A binder for this site on the DUF3846 domain-containing protein had to satisfy two kinds of chemistry: acidic loops with exposed backbone groups, and neighbouring strands that mix nonpolar side chains with an arginine. The binder was an antibody Fv. All structures and changes in binding were computed, and none was checked by experiment.

Target sequence: MALHIRTNLQTTIVNQTTNPDYFYAEDAEDGDIGMTLPAMQKLVGGFIETVRLAKPVVVEKVSYAWLVINEEGKLSGLAFNAIATKLAKLDNSIGISDVIVGDALLLEHGEIN

Starting Fv: VH: DVQLQESGPGLVKPSQSLSLTCSVTGYSITKGGEWNWIRQFPGNKLEWMGYITFLGNIDYNPSLKNRVSITRDTSKNQFFLKLNSVTAEDTARYYCTREIKESAYWGQGTLVTVSA VL: DIVMTQSQKFMSTSVGDRVSITCKASQNVNNVLAWYQQKPGQSPKLLIYSATNRQTGVPDRFTGSGSGTDFTLTINNMKSEDLADYFCQQSFALPYTFGAGTKLELK

A model of the two together, with the target as the first chain:
């Protein structure tokens, strides 16, 4: 299960039911599970970078351990993401003067496959 | 099938570095996952040492301070552990693992003894 | 660090018994808790993920329960092949931490 965090402050649940093409099939070989890399890149709008939250975000009893962001967002001039920036700063995962730009994803522990 | 295999010297002298290799077959370490090092001490205590992700993100157990480094060679589908300034307290069985939500893959482990 | 406490280091049991192994976290770990089984000379094997879900191929006699800080692994109709060390592990927060283990022994 994932949360898509848009720069317009909307968040959307993305899961195997709502977006089956974004996830490995339940019978995938080699233990593949969770969101695929192409899906993460599509939702973020480019190549991705992952940030492990030292303490995960819990929303509606789901624990999200990974913040996925656009690797080149600042170079591409993407808009400020207030929600993603606040989460990363509260976790001390980015520097005090740093920011996150562009759409972001929250992923569950063990679902960065 | 995904398989992990640890290799490296079984005996290391105090104050030197231990270096281990995890060779992965059946899955690309750049496709996905958290690629971990975990050690088990005499007496069975388990300690997570750190990981490198499929994208190269690294986190270490702070208990190891700055003694640990984890790296990878994606062309060989291998990742590595280096632990500096070892003492007898670093004697353990070292495992490499792949963790995902619904499964965990463990190597057979390699015993490393730190002794003069 | 989140300390995982397995209060019983040893448990004596008999074939056919119902056995309950407890694990307590020093902080809330939600449901992000795994149970591992380890037999002598073998690597740990995942039994339960997300506190309650059996890994593929794990027999139905193994059940996980709990959330937050208090977790239990229950073995119904214990078999001789279930004699092993059992560890809980949280992966909610860094660093990941393990309990000290519980060894099941025959009476």
């Amino acid at each position: 299960m994932a949360l898509h965090i848009r720069t317009n402050l909307q968040t959307t649940i993305v899961n195997q039911t709502t977006n089956p093409d974004y996830f490995y099939a339940e019978d995938a070989e080699d233990g593949d599970i969770g969101m695929t890399l192409p899906a993460m890149q599509k939702l973020v709008g480019g190549f991705i970078e992952t940030v492990r939250l030292a303490k995960p975000v819990v929303v509606e009893k789901v624990s999200y351990a990974w913040l996925v962001i656009n690797e080149e967002g600042k170079l591409s001039g993407l808009a400020f993401n207030a929600i993603a920036t606040k989460l990363a700063k509260l976790d001390n995962s980015i520097g005090i003067s740093d920011v996150i730009v562009g759409d972001a994803l929250l992923l569950e522990h063990g679902e960065i496959n | 099938d995904v398989q992990l295999q640890e290799s490296g010297p079984g005996l290391v002298k105090p104050s030197q570095s231990l270096s281990l290799t995890c060779s992965v077959t059946g899955y690309s370490i750049t496709k996905g996952g958290e690629w971990n090092w975990i050690r088990q001490f005499p007496g069975n205590k388990l300690e997570w040492m750190g990981y490198i992700t499929f994208l190269g993100n690294i986190d270490y157990n702070p208990s190891l301070k700055n003694r640990v480094s984890i790296t990878r060679d994606t062309s060989k589908n291998q990742f590595f552990l280096k632990l500096n300034s070892v003492t007898a307290e670093d004697t353990a069985r070292y495992y490499c693992t792949r963790e995902i939500k619904e499964s965990a893959y463990w190597g057979q482990g390699t015993l490393v003894t730190v002794s003069a | 660090d989140i300390v995982m406490t397995q209060s019983q280091k040893f448990m004596s049991t008999s074939v056919g018994d119902r056995v309950s192994i407890t694990c307590k976290a020093s902080q809330n770990v939600n449901n992000v808790l795994a149970w591992y089984q380890q037999k002598p000379g073998q690597s740990p094997k995942l039994l339960i993920y997300s506190a309650t879900n059996r890994q593929t191929g794990v027999p139905d006699r193994f059940t996980g329960s709990g959330s937050g800080t208090d977790f239990t692994l229950t073995i119904n109709n214990m078999k001789s092949e279930d004699l092993a060390d059992y560890f809980c592990q949280q992966s909610f927060a860094l660093p990941y931490t393990f309990g000290a283990g519980t060894k099941l022994e025959l009476k």

Numbering runs sequentially along each chain, and residues without a heavy-chain or light-chain label are the target's. Initially, heavy-chain K31 and R98 formed salt bridges with D32, and heavy-chain K101 with E108 and E111. CDR-H2 lay against I48, W66 and I112, while CDR-L3 covered R52, H109 and the patch around P56.

The first variant, heavy-chain F54S in CDR-H2, outperformed the starting design in silico and became the incumbent. Phenylalanine had rested on I112, whereas serine only grazed I112 and N113. Heavy-chain L55 moved from I48 to I112, and heavy-chain G33 and N57 gained hydrogen bonds to the backbones of I112 and T50, respectively, although heavy-chain E34 lost its bond to W66. Removing the ring may have let the loops settle closer.

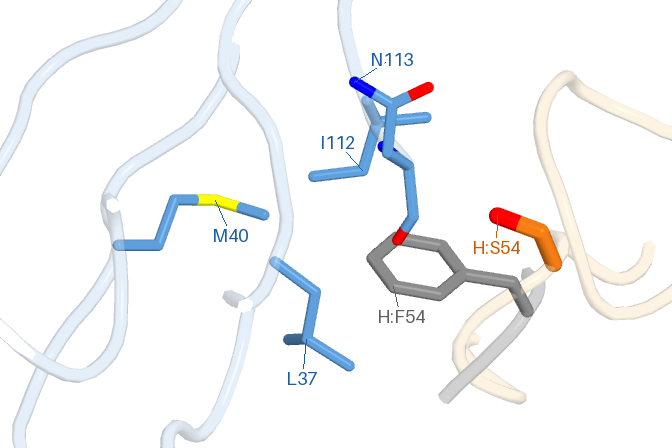
Heavy-chain F54S is shown near target I112 and N113, with the old side chain gray, the new one orange and target residues blue. These views use one predicted model apiece and draw its polar contacts as dashes; the discussion ignores those that don't recur across predictions.

Heavy-chain E102R in CDR-H3 performed on a par with the incumbent and was not kept. Both side chains lay against I33, and arginine added a hydrogen bond to the E26 backbone. The reversed charge found no salt bridge, which may explain the indifference.

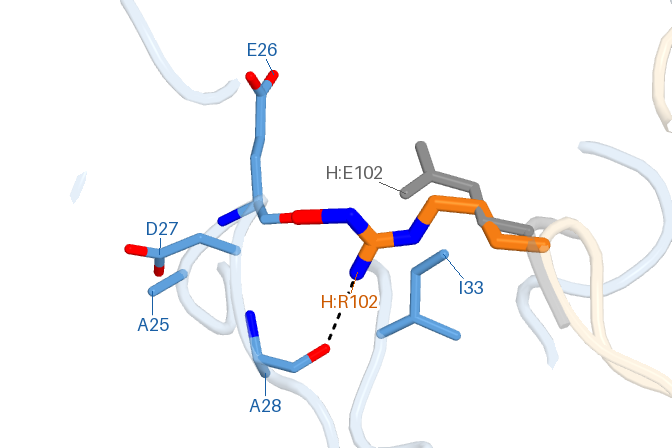
Heavy-chain E102R is shown with target E26, D27 and I33.

In the same loop, heavy-chain I100N outperformed the incumbent in silico and was carried forward. Isoleucine had simply leaned on G31; asparagine hydrogen-bonded to that backbone and packed against I33. A small amide probably suited the exposed peptide group better, even though heavy-chain E99 and light-chain S91 lost contacts with H109.

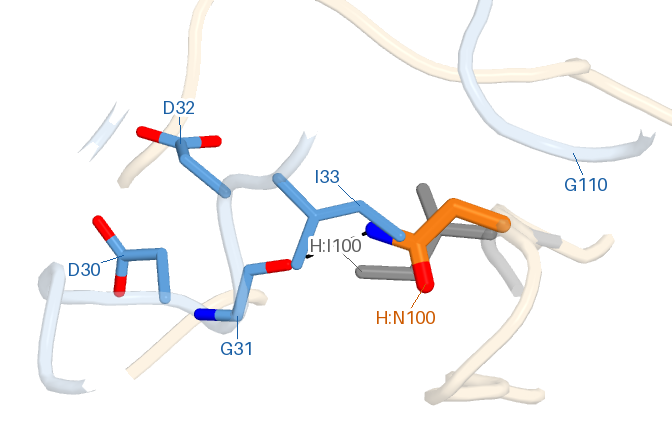
Heavy-chain I100N is shown beside the target loop from D30 to I33.

Light-chain T56K in CDR-L2 made no appreciable difference and was set aside. Neither threonine nor lysine held a stable contact with the target.

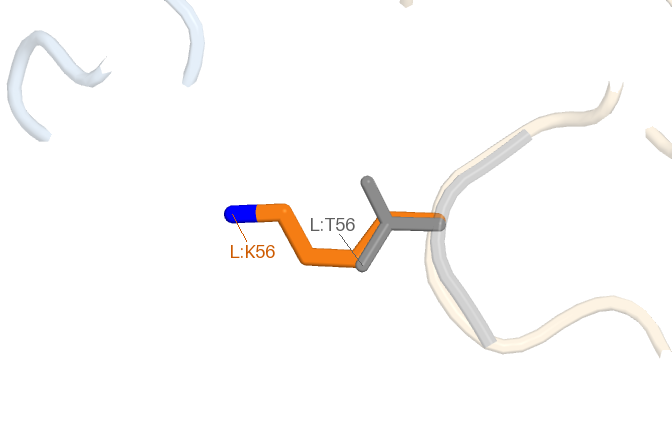
Light-chain T56K is shown with no target residue near enough to draw.

A variant combining heavy-chain S54N and L55A with light-chain T56K outperformed the incumbent in silico, and all three swaps were retained. Where serine had hardly reached N113, asparagine packed against it and hydrogen-bonded to its backbone. Alanine sat against T50, replacing leucine's contacts with I112 and N113, and heavy-chain T53 also left I112. The lysine still had no steady partner and had been neutral alone, so the CDR-H2 pair was the likelier cause, though neither member was isolated.

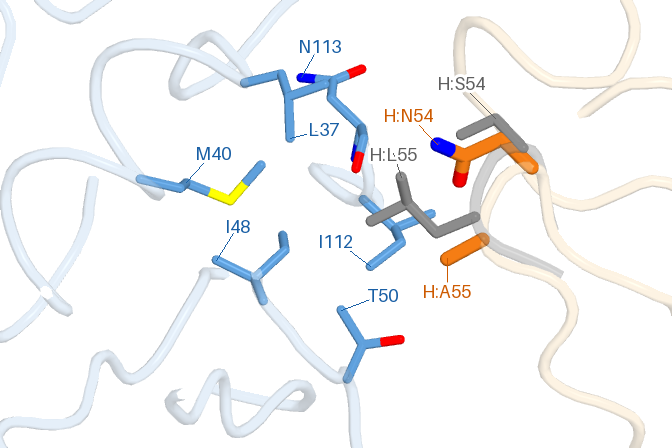
Heavy-chain S54N and L55A are shown with target I48, T50, I112 and N113.

With light-chain L94F in CDR-L3, the design underperformed the incumbent by a wide margin in silico, and leucine stayed. Both residues packed against R52, but phenylalanine lost the main-chain hydrogen bond to A54. Heavy-chain N54 also let go of N113, and gains elsewhere, including a salt bridge from heavy-chain E34 to R52, did not compensate. The larger ring may have displaced the loop's backbone.

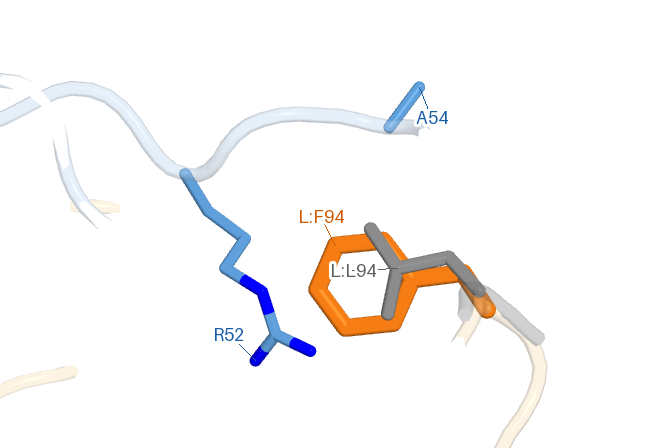
Light-chain L94F is shown beside target R52 and A54.

Heavy-chain G33I in CDR-H1 greatly underperformed in silico and was discarded. Glycine had shared a main-chain hydrogen bond with I112. The variant could not be placed reliably on the target, so its contacts were unknown, but a branched side chain plausibly obstructed that close approach.

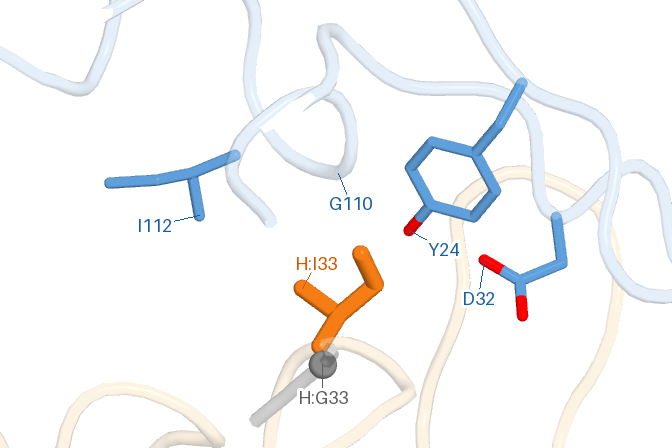
Heavy-chain G33I is shown with target Y24, D32, G110 and I112.

Light-chain L94W underperformed severely in silico and was dropped. Leucine had engaged R52 and the A54 backbone, whereas tryptophan yielded no dependable binding geometry. Together with the phenylalanine result, this suggested too little room for an aromatic ring.

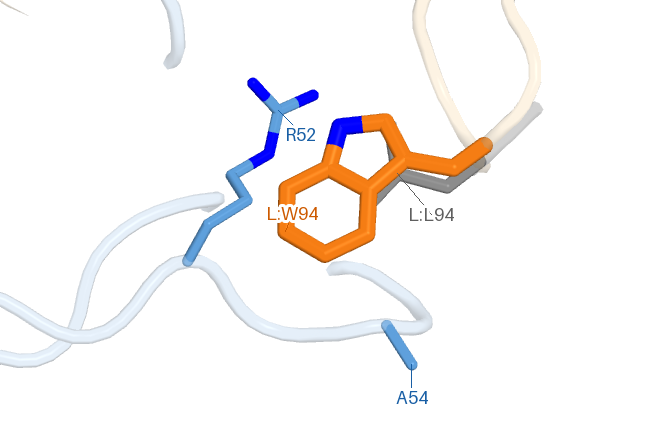
Light-chain L94W is shown beside target R52 and A54.

Heavy-chain G26K, D59E and Y105V, one swap in each heavy-chain CDR, together underperformed markedly in silico, and none was kept. Lysine, like glycine, only skimmed D30; glutamate packed against R52, which aspartate had merely brushed; and valine lost tyrosine's faint contacts with D30 and G31. Heavy-chain K31 gained a salt bridge to D30, but heavy-chain V2 and N57 lost packing on D30 and T50, respectively, and the bond from heavy-chain G33 to I112 disappeared. These scattered losses could not be assigned to one swap.

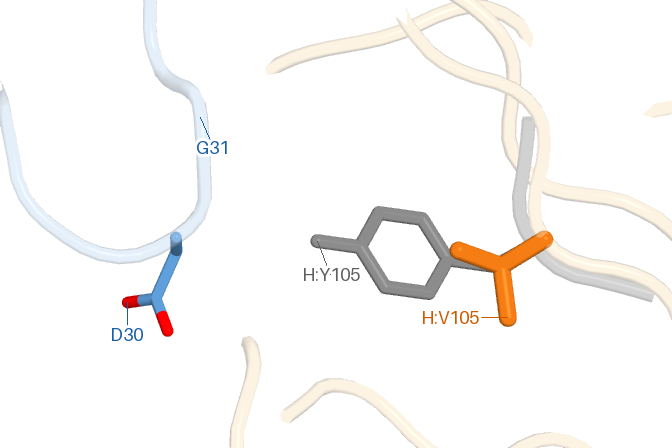
Heavy-chain Y105V is shown near target D30 and G31.

The combination of heavy-chain N100Q and K101D with light-chain S91T strongly underperformed in silico and was rejected. No trustworthy pose emerged. In the incumbent, asparagine had bonded to the G31 backbone, lysine had paired with E108 and E111, and serine had grazed R52. An aspartate facing those glutamates would be expected to repel them, although the other swaps may also have contributed.

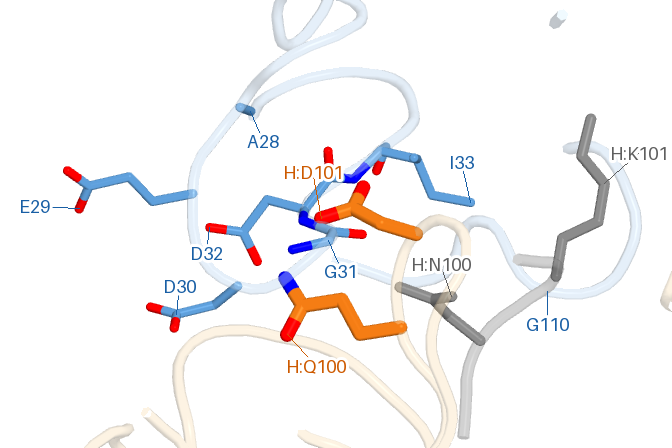
Heavy-chain N100Q and K101D are overlaid on the earlier design's pose, near target D30, G31, I33 and G110.

Light-chain S91I in CDR-L3 roughly matched the incumbent, which stayed in place. Serine's marginal contact with R52 gave way to a hydrogen bond from the isoleucine backbone to H109. Light-chain F92 and Y96 lost contacts with R52, and heavy-chain E34 with W66, so gains and losses may have cancelled.

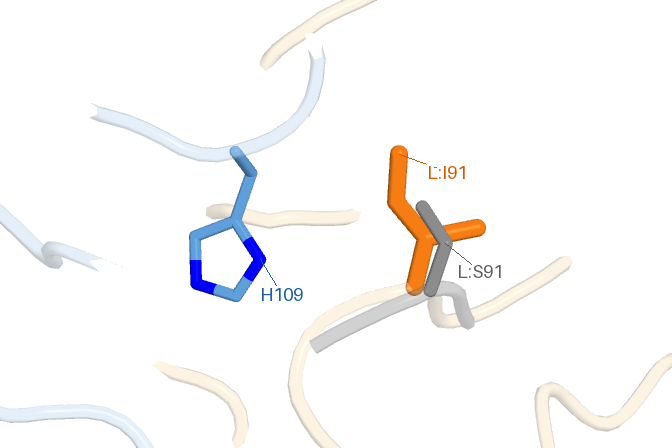
Light-chain S91I is shown next to target H109.

Heavy-chain S103A in CDR-H3 left predicted performance essentially unchanged and was not adopted. Serine had only brushed G31 and alanine made no lasting contact, suggesting that the hydroxyl contributed little.

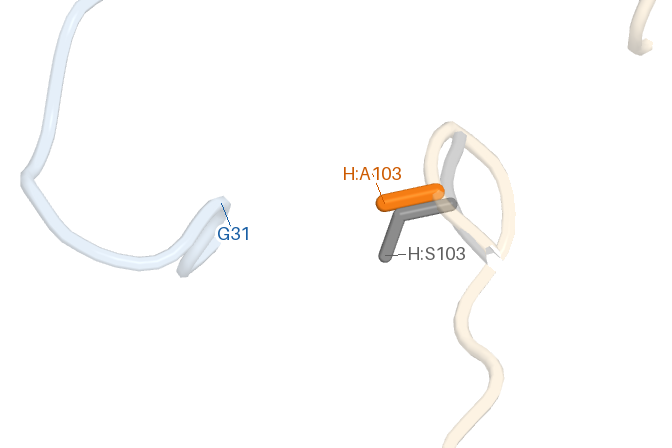
Heavy-chain S103A is shown near target G31.

The light-chain F92L variant underperformed in silico, so phenylalanine remained. Leucine preserved this CDR-L3 position's backbone hydrogen bond to R52 and its packing against P56, but no longer covered V58 or S63. Nearby, light-chain N30 switched its hydrogen bond from the K61 backbone to S63. The smaller side chain apparently could not span the patch.

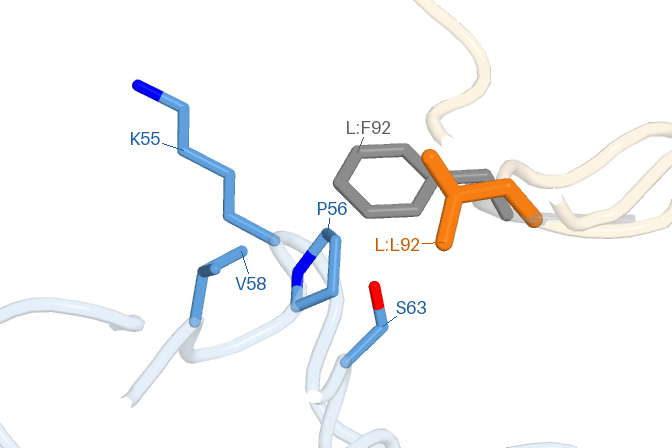
Light-chain F92L is shown with target K55, P56, V58 and S63.

Swapped together, light-chain V32R, F92W and Y96L underperformed heavily in silico and were not retained. Valine in CDR-L1 had rested on H109, phenylalanine had covered the P56 patch, and tyrosine in CDR-L3 had both packed against and hydrogen-bonded to R52. The new arrangement was too uncertain to interpret. Crowding by the larger residues and loss of the tyrosine hydroxyl were possible but inseparable causes.

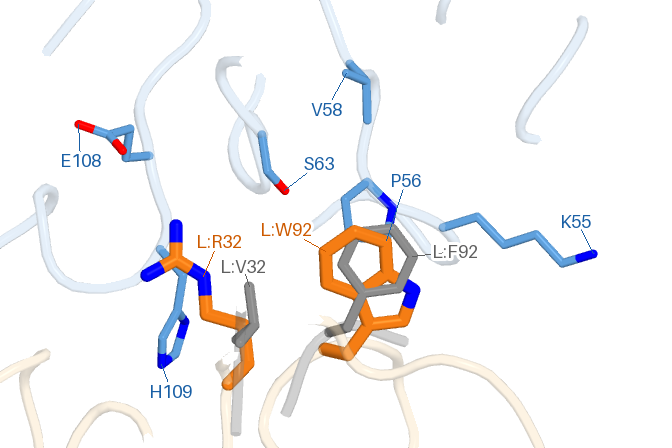
Light-chain V32R and F92W are shown with target P56, V58, S63, E108 and H109.

Heavy-chain Y105F in CDR-H3 came out about level with the incumbent and did not replace it. Tyrosine had lightly touched D30 and G31, and phenylalanine still skimmed D30, so the hydroxyl appeared dispensable.

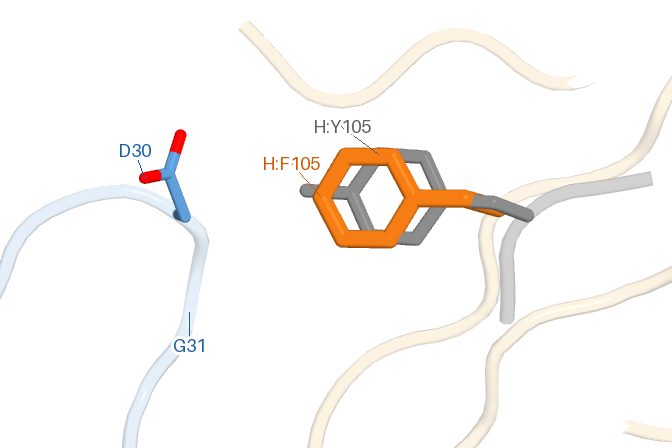
Heavy-chain Y105F is shown near target D30 and G31.

The best design overall carried heavy-chain F54N, L55A and I100N with light-chain T56K. It far outperformed the starting Fv in silico, and its interface was predicted with confidence.

Final Fv: VH: DVQLQESGPGLVKPSQSLSLTCSVTGYSITKGGEWNWIRQFPGNKLEWMGYITNAGNIDYNPSLKNRVSITRDTSKNQFFLKLNSVTAEDTARYYCTRENKESAYWGQGTLVTVSA VL: DIVMTQSQKFMSTSVGDRVSITCKASQNVNNVLAWYQQKPGQSPKLLIYSATNRQKGVPDRFTGSGSGTDFTLTINNMKSEDLADYFCQQSFALPYTFGAGTKLELK

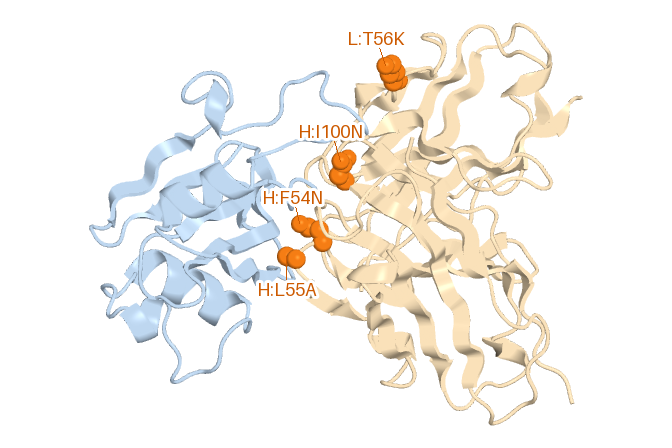
The whole final complex is shown with the target pale blue, the binder pale orange and side chains that differ from the start as orange spheres.

The predictions favored a binder that met the acidic loops with positive charge: heavy-chain K31 and R98 at D32, and heavy-chain K101 at E108 and E111. They also favored compact hydrogen-bonding residues against exposed backbone, namely asparagine at heavy-chain 100 and, alongside alanine at heavy-chain 55, at heavy-chain 54. Heavy-chain Y51, T53 and N57 supplied packing around W66. On the light-chain side, the preferred fit used phenylalanine at light-chain 92 across P56, V58 and S63, with light-chain L94 and Y96 against R52. The changes to avoid were bulk in place of heavy-chain G33, aromatic rings at light-chain 94, a smaller side chain at light-chain 92 and, on the evidence of a combined variant only, an acid at heavy-chain 101.